# Redesigning a minibinder for a Micromonosporaceae protein

The target is a putative membrane protein from Micromonosporaceae, possibly just one domain of it.

Target sequence: MTFASSVELLVRQISHWTPARWRGHADAVRALVQVLADAGADAEGLPRRGVPTLPDTALADQVRVLAADLMAAHPPPDVLERVEADVTALRHALRDS

Starting binder: MSYEEKFEKYYKKYPKLVNRAVIIVQQYPEDEDELIEMILNVFKGLENGELTERQARRLLRLFRKNFREKYGEDFEEEELEEEEEEE

A model of the two together, with the target as the first chain:
Amino acid sequence: MTFASSVELLVRQISHWTPARWRGHADAVRALVQVLADAGADAEGLPRRGVPTLPDTALADQVRVLAADLMAAHPPPDVLERVEADVTALRHALRDS
Amino acid sequence: MSYEEKFEKYYKKYPKLVNRAVIIVQQYPEDEDELIEMILNVFKGLENGELTERQARRLLRLFRKNFREKYGEDFEEEELEEEEEEE
């Protein structure tokens, strides 16, 4: 529940950004996308792989899809807690910038 | 090269996704270039093993939803999304 709520807050935060807002922050969001994909692969027992590079305006959707797949994989609670902490840290970093 | 030509190379492997992609691009002609870029990168991800077909389908659905919201929110899309996600 806390993970899903944190993801939704992040997605809502970035969904309406202008291109100017993305120029300073896209790399940080892309890093989280890779964290989500890696955690999902680990939880499914699959090798980690790169994620496709989508335009900035698609990043919120990419987060939604990967977060949903991570939750569906039923990761260990400590893994989900660590990924949730990464989501929360990103949300704070995006706010303070 | 037109988006039809760019998407056609994926039609043999992903016919349903290509058909959906064409519909999305046709619905939002003012955003054609952005949608083509987004969608082609999804197909490249599929080819490279970076996405599953389910993830790609979900991304296309969300792209369409975002553009519907950009031009006015409506309620018709929720019915289709619910049915697709159950599978």

All structures and outcomes here are computed predictions, untested by experiment.

## Trial 1

What does Q55F, in the binder's fourth helix, do?

Prediction: The change is predicted to weaken binding greatly. Binder Q55 rests against target V65 and hydrogen-bonds to target D69, whereas the variant has no reliable placement on the target. Phenylalanine cannot make that bond, and its ring probably makes a poor neighbour for a carboxylate. The start remains the working design.

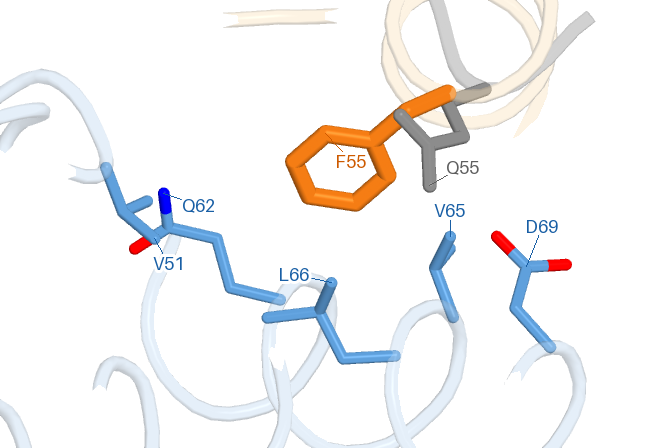
Q55F near target V65 and D69, with the old side chain gray, the new one orange and target residues blue. Each close-up shows one of several predicted models, with close polar atoms joined by dashes; the text follows the consensus of the predictions, so the two can differ.

## Trial 2

How does the binder fare with N19D+E50Q+K65Q+N66D?

Prediction: It is predicted to bind more tightly and becomes the working design. Binder loop residue E50 lay against target G50, V51 and P52. Q50 still touches G50 and P52 and adds hydrogen bonds to the backbone of G50 and V51, plausibly because an amide can donate where a carboxylate cannot. Binder position 66 trades a hydrogen bond to target D61 for a seemingly unfavorable meeting of negative charges, while positions 19 and 65 make no lasting contact. No single change can claim the gain.

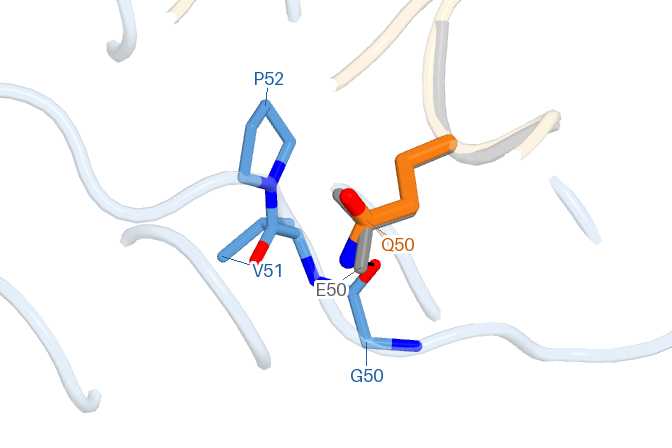
E50Q beside target G50, V51 and P52.

## Trial 3

What follows from E34Y+Q50W+Q55M+L62I?

Prediction: The set is predicted to destabilize the complex severely, leaving no dependable binding arrangement, and is dropped. It replaces three binder hydrogen-bonding residues: E34, paired with target T57; Q50, with the target's loop backbone; and Q55, with target D69. It also reshapes binder L62, which lies against target D61 and R64. Losing several polar anchors together may be the cause.

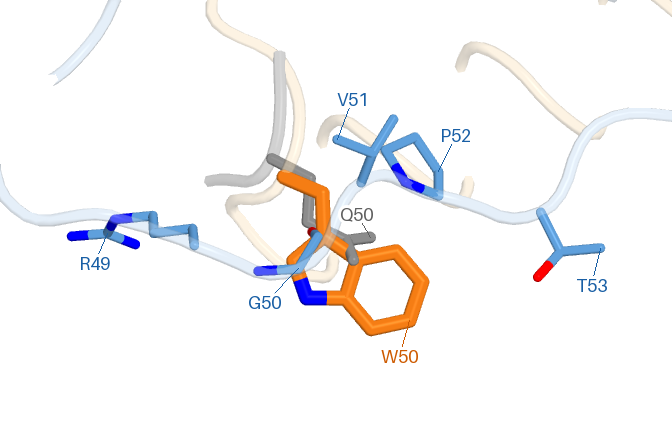
Q50W beside the target loop from R49 to T53.

## Trial 4

Where does E37K+N48D+R58Y+D66N lead?

Prediction: This variant is predicted to bind far more weakly and is set aside. Binder R58 forms a salt bridge with target D69 in the working design; tyrosine keeps only the contact with target V65. Binder Q50 also loses its bond to the target's V51 backbone. These losses may outweigh binder N66 regaining its bond to target D61. Binder position 37 still meets target P55, and position 48 still only grazes target R49.

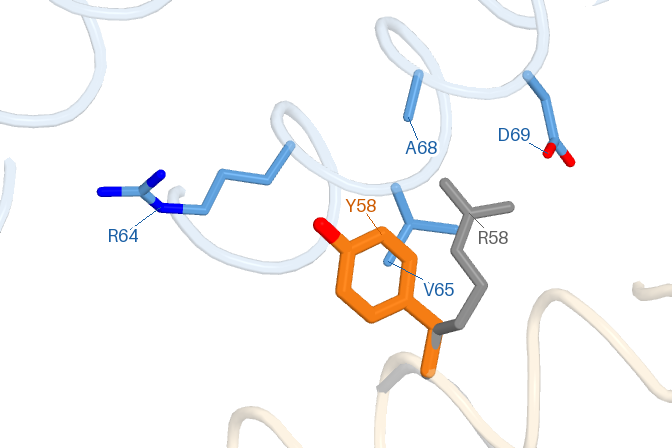
R58Y near target V65 and D69.

## Trial 5

What happens with M38Q, in the binder's third helix?

Prediction: Binding is predicted to stay about the same, so M38 is retained. Like methionine, glutamine lies against target P55 and A58. It adds a hydrogen bond to target T57, and binder Q50 gains contact with target V51. The cost of taking an amide out of water may cancel these gains.

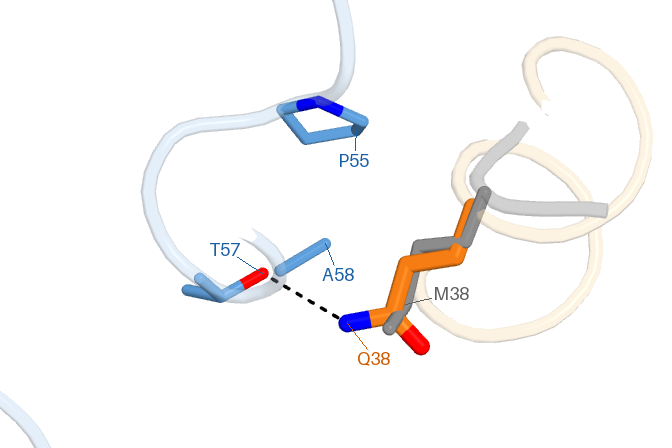
M38Q with target P55, T57 and A58.

## Trial 6

What is the effect of Q55Y+L62H+F63K+D66N?

Prediction: The combination is predicted to weaken binding sharply and is not kept. Binder K63 replaces phenylalanine's packing on target A58 and D61 with a salt bridge to D61 and backbone hydrogen bonds. Binder N66 bonds to target D61 and R64, and H62 shifts from target D61 toward V65. However, binder positions 55, 34 and 50 lose hydrogen bonds to target D69, T57 and G50, respectively. The new polar contacts apparently cannot replace the old bonds and nonpolar packing.

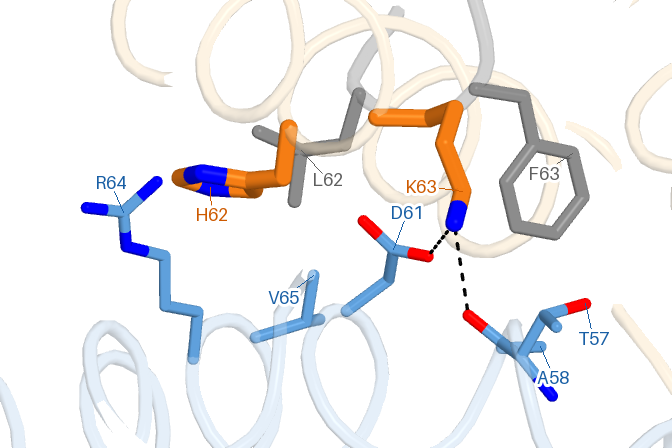
L62H+F63K near target A58, D61, R64 and V65.

## Trial 7

And what of Q55Y alone?

Prediction: It is predicted to destabilize the complex greatly, with no trustworthy fit to the target, so Q55 stays. Tyrosine's hydroxyl can donate a hydrogen bond, but it probably cannot reach target D69 as glutamine does while the ring fits beside target V65. Both aromatics tried here fare badly, which suggests that shape matters.

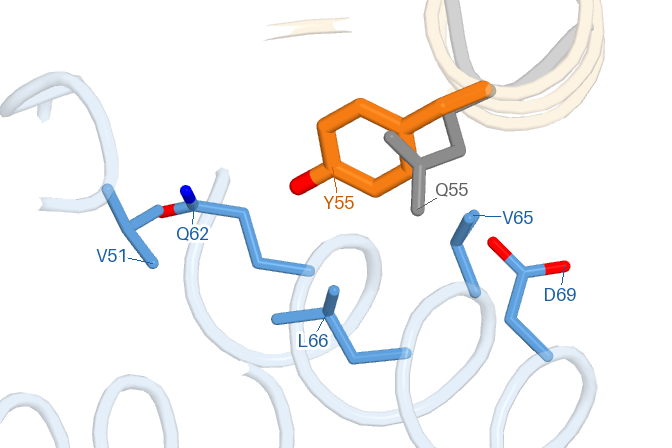
Q55Y near target V65 and D69.

## Trial 8

How does Q50D+R58Y+E69D+E83F affect the complex?

Prediction: Much weaker binding is predicted, and the working design stands. Binder D50, shorter than glutamine and unable to donate side-chain hydrogen bonds, merely brushes the target loop. Binder Y58 again forfeits the salt bridge to target D69, and M38 slips off target A58. Binder positions 69 and 83 have no stable contacts, making the changes at 50 and 58 the likelier causes.

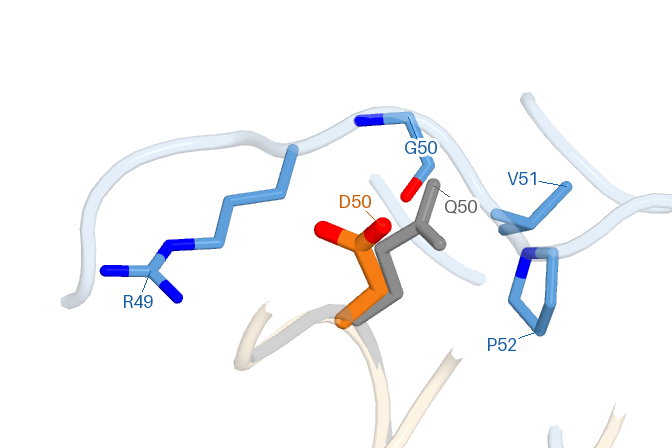
Q50D beside target R49, G50, V51 and P52.

## Trial 9

What comes of N41G, in the binder's third helix?

Prediction: The change is predicted to strengthen binding and joins the working design. Binder N41 had only skimmed target residues P52 to P55, and glycine makes little contact either. The gains appear elsewhere: binder V42 now meets target L54, and binder L59 reaches target Q62. Glycine usually costs helix stability, but removing this side chain may let the surfaces settle closer.

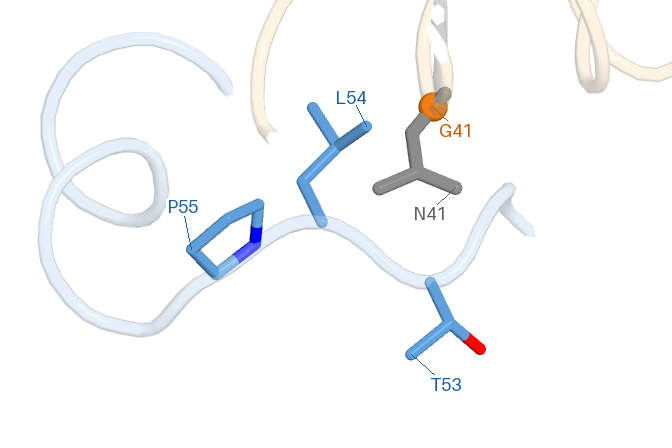
N41G opposite target T53, L54 and P55.

## Trial 10

What does I23R do in the binder's second helix?

Prediction: No real difference in binding is predicted, and I23 remains. Neither side chain has a lasting contact with the target, which probably explains why swapping a nonpolar residue for a charged one matters so little.

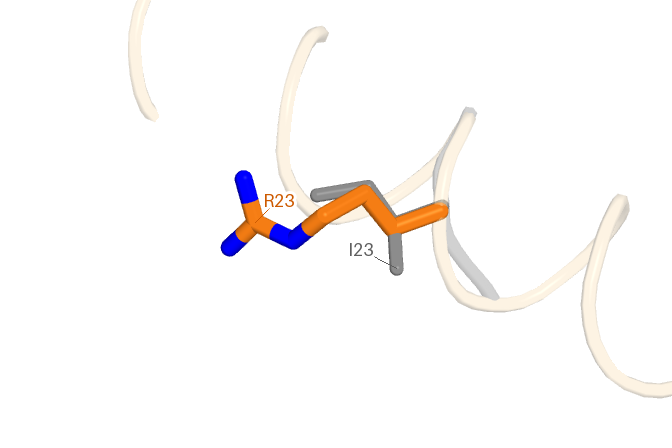
I23R, with no target residue close enough to draw.

## Trial 11

How does E34A+Q50I+L62V+F63V turn out?

Prediction: These changes are predicted to destabilize the complex drastically and are discarded. The variant has no convincing position on the target. Binder A34 and I50 lack the polar groups that bonded to target T57 and the loop backbone. The valines are smaller than binder L62 and F63 and may leave target A58, D61 and R64 poorly covered. Their separate effects are unknown.

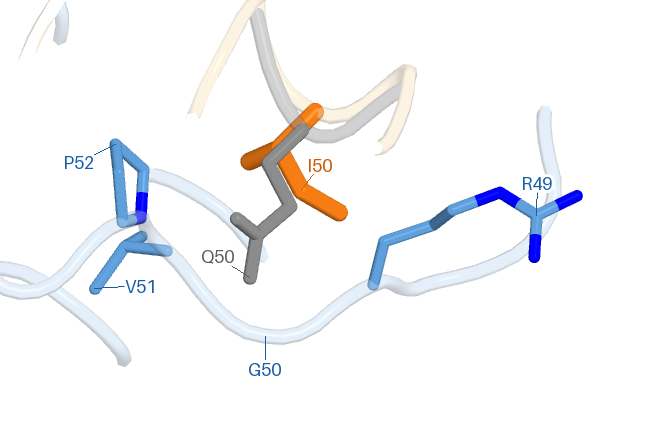
Q50I near target G50, V51 and P52, with the variant overlaid on the earlier design's pose.

## Trial 12

What about E47V+N48K+L60F+D74E?

Prediction: Predicted binding is essentially unchanged, and the set is not adopted. None of these binder positions holds a steady contact, before or after. Elsewhere, binder R54 gains a salt bridge to target D69, while binder Q50 gains contact with target V51 but loses its bond to the target's G50 backbone. These shifts may offset one another.

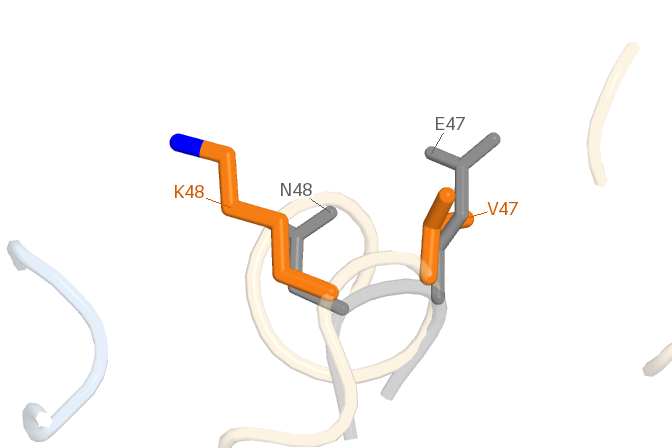
N48K+E47V, with no target residue near enough to show.

## Trial 13

What results from E34W+G41L+R58Y+F63H?

Prediction: The variant is predicted to bind far more weakly, without a credible bound arrangement, and is left behind. Binder E34 and R58, the partners of target T57 and D69, become aromatics, and F63 becomes more polar against target A58 and D61. Leucine also refills the space opened at binder position 41. Any of these could contribute.

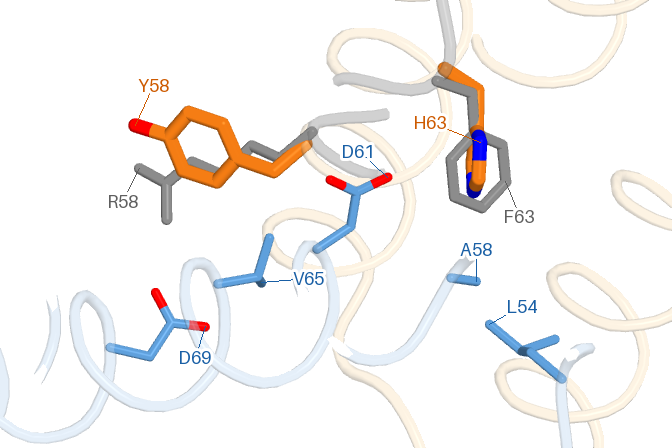
F63H+R58Y near target A58, D61, V65 and D69.

## Trial 14

How does the complex respond to E37V+V42I+G49L+L59A?

Prediction: A large loss of stability is predicted, with no reliable docking, so nothing carries forward. Binder L59 spans target D61, Q62 and V65, and alanine would probably leave a hollow. The other changes shorten binder E37 against target P55 and add bulk near target L54 and R49, so L59A cannot be singled out.

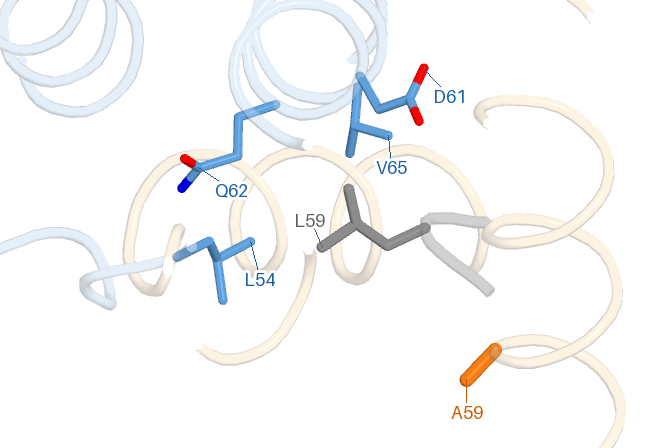
L59A near target D61, Q62 and V65, with the variant superimposed on the earlier design's pose.

## Trial 15

What happens with G45N, in the binder's third helix?

Prediction: It is predicted to weaken binding substantially, and G45 stays. Asparagine presses against target P52, which glycine only grazed, and binder M38 gains contact with target T57. Yet binder V42 leaves target L54, and binder Q50 loses its packing on target G50 and its bond to the V51 backbone. The added side chain seems to act as a wedge.

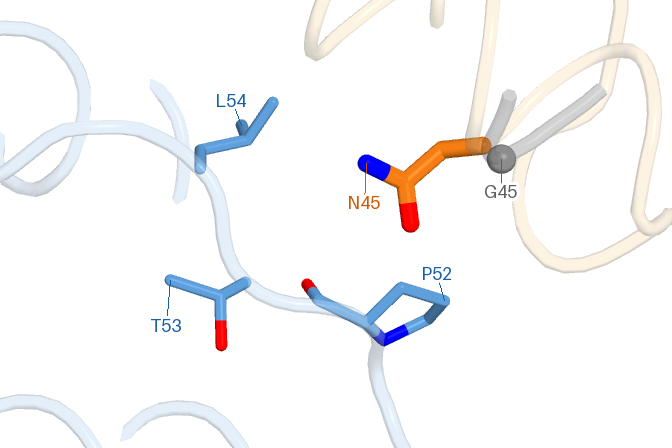
G45N beside target P52, T53 and L54.

## Trial 16

Where does V42I+L51F+L59M+L62F take the design?

Prediction: The result is predicted to bind much more weakly and is passed over. Binder M59 keeps leucine's contacts, and F62 adds target V65. But binder I42 scarcely reaches target L54, F51 abandons target P52, and Q50 loses its bond to the target's V51 backbone. Although still nonpolar, the larger side chains may spoil a close fit.

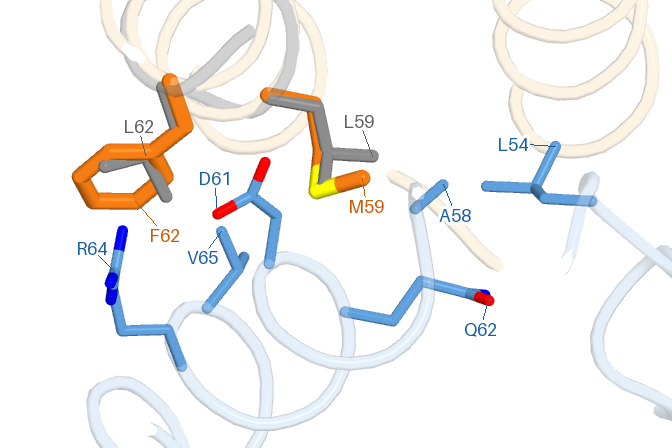
L59M+L62F near target D61, Q62, R64 and V65.

## Trial 17

What is the effect of R58K, in the binder's fourth helix?

Prediction: Binding is predicted to hold roughly level, and R58 is retained. Lysine preserves the salt bridge to target D69 and also leans on target V65. A long, positive side chain appears sufficient here.

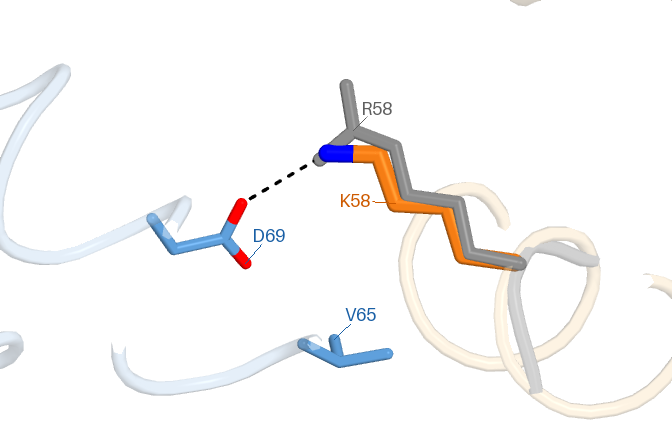
R58K with target V65 and D69.

## Trial 18

What does F67K do in the binder's fourth helix?

Prediction: The complex is predicted to be about as stable, so F67 remains. Neither side chain engages the target consistently. Binder R54 gains a salt bridge to target D69, without evident benefit.

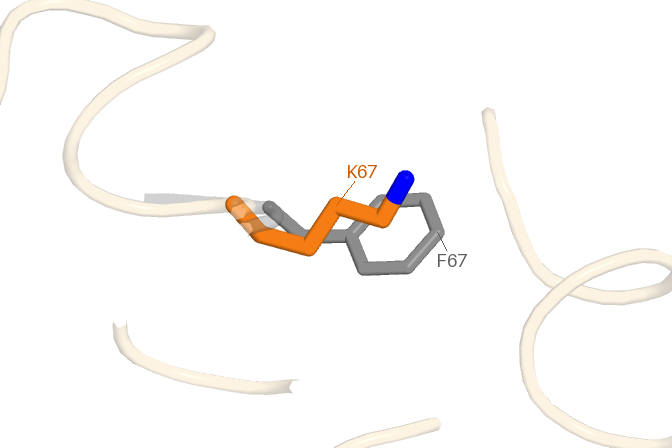
F67K, with no target residue within drawing range.

## What the target wants

The best design comes from trial 9 and carries N19D+N41G+E50Q+K65Q+N66D. It is predicted to bind far more tightly than the start, with a confidently modelled interface.

Final binder: MSYEEKFEKYYKKYPKLVDRAVIIVQQYPEDEDELIEMILGVFKGLENGQLTERQARRLLRLFRQDFREKYGEDFEEEELEEEEEEE

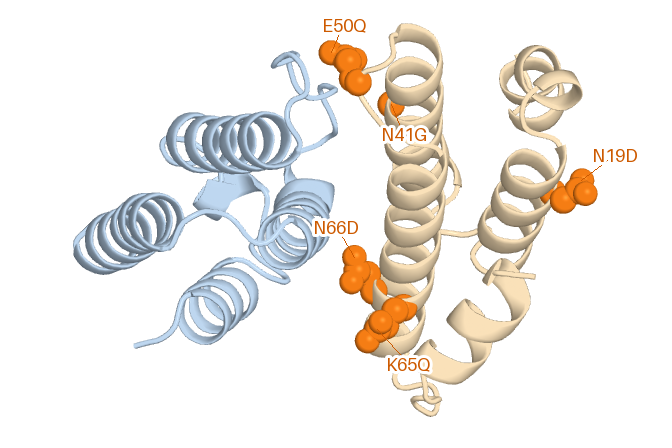
The final complex, with the target pale blue, the binder pale orange and side chains that differ from the start as orange spheres.

Along the target's loop, the predictions favor a close approach: glycine at binder positions 41 and 45, Q50 bonding to the backbone, L51 on target P52 and V42 on target L54. Binder E37 and M38 cover target P55, with glutamine tolerated at 38.

Against the target's helix, they favor nonpolar L59, L62 and F63 over the surface from target A58 to V65. Polar binder residues flank this patch: E34 for target T57, and Q55 plus arginine or lysine at 58 for target D69. Binder D66 is tolerated near target D61 but never shown to help.

The predictions argue most clearly against aromatics at binder position 55 and asparagine at 45. Resizing the nonpolar residues or removing the polar anchors at 34, 50 and 58 also looks risky, though that evidence comes only from combined changes.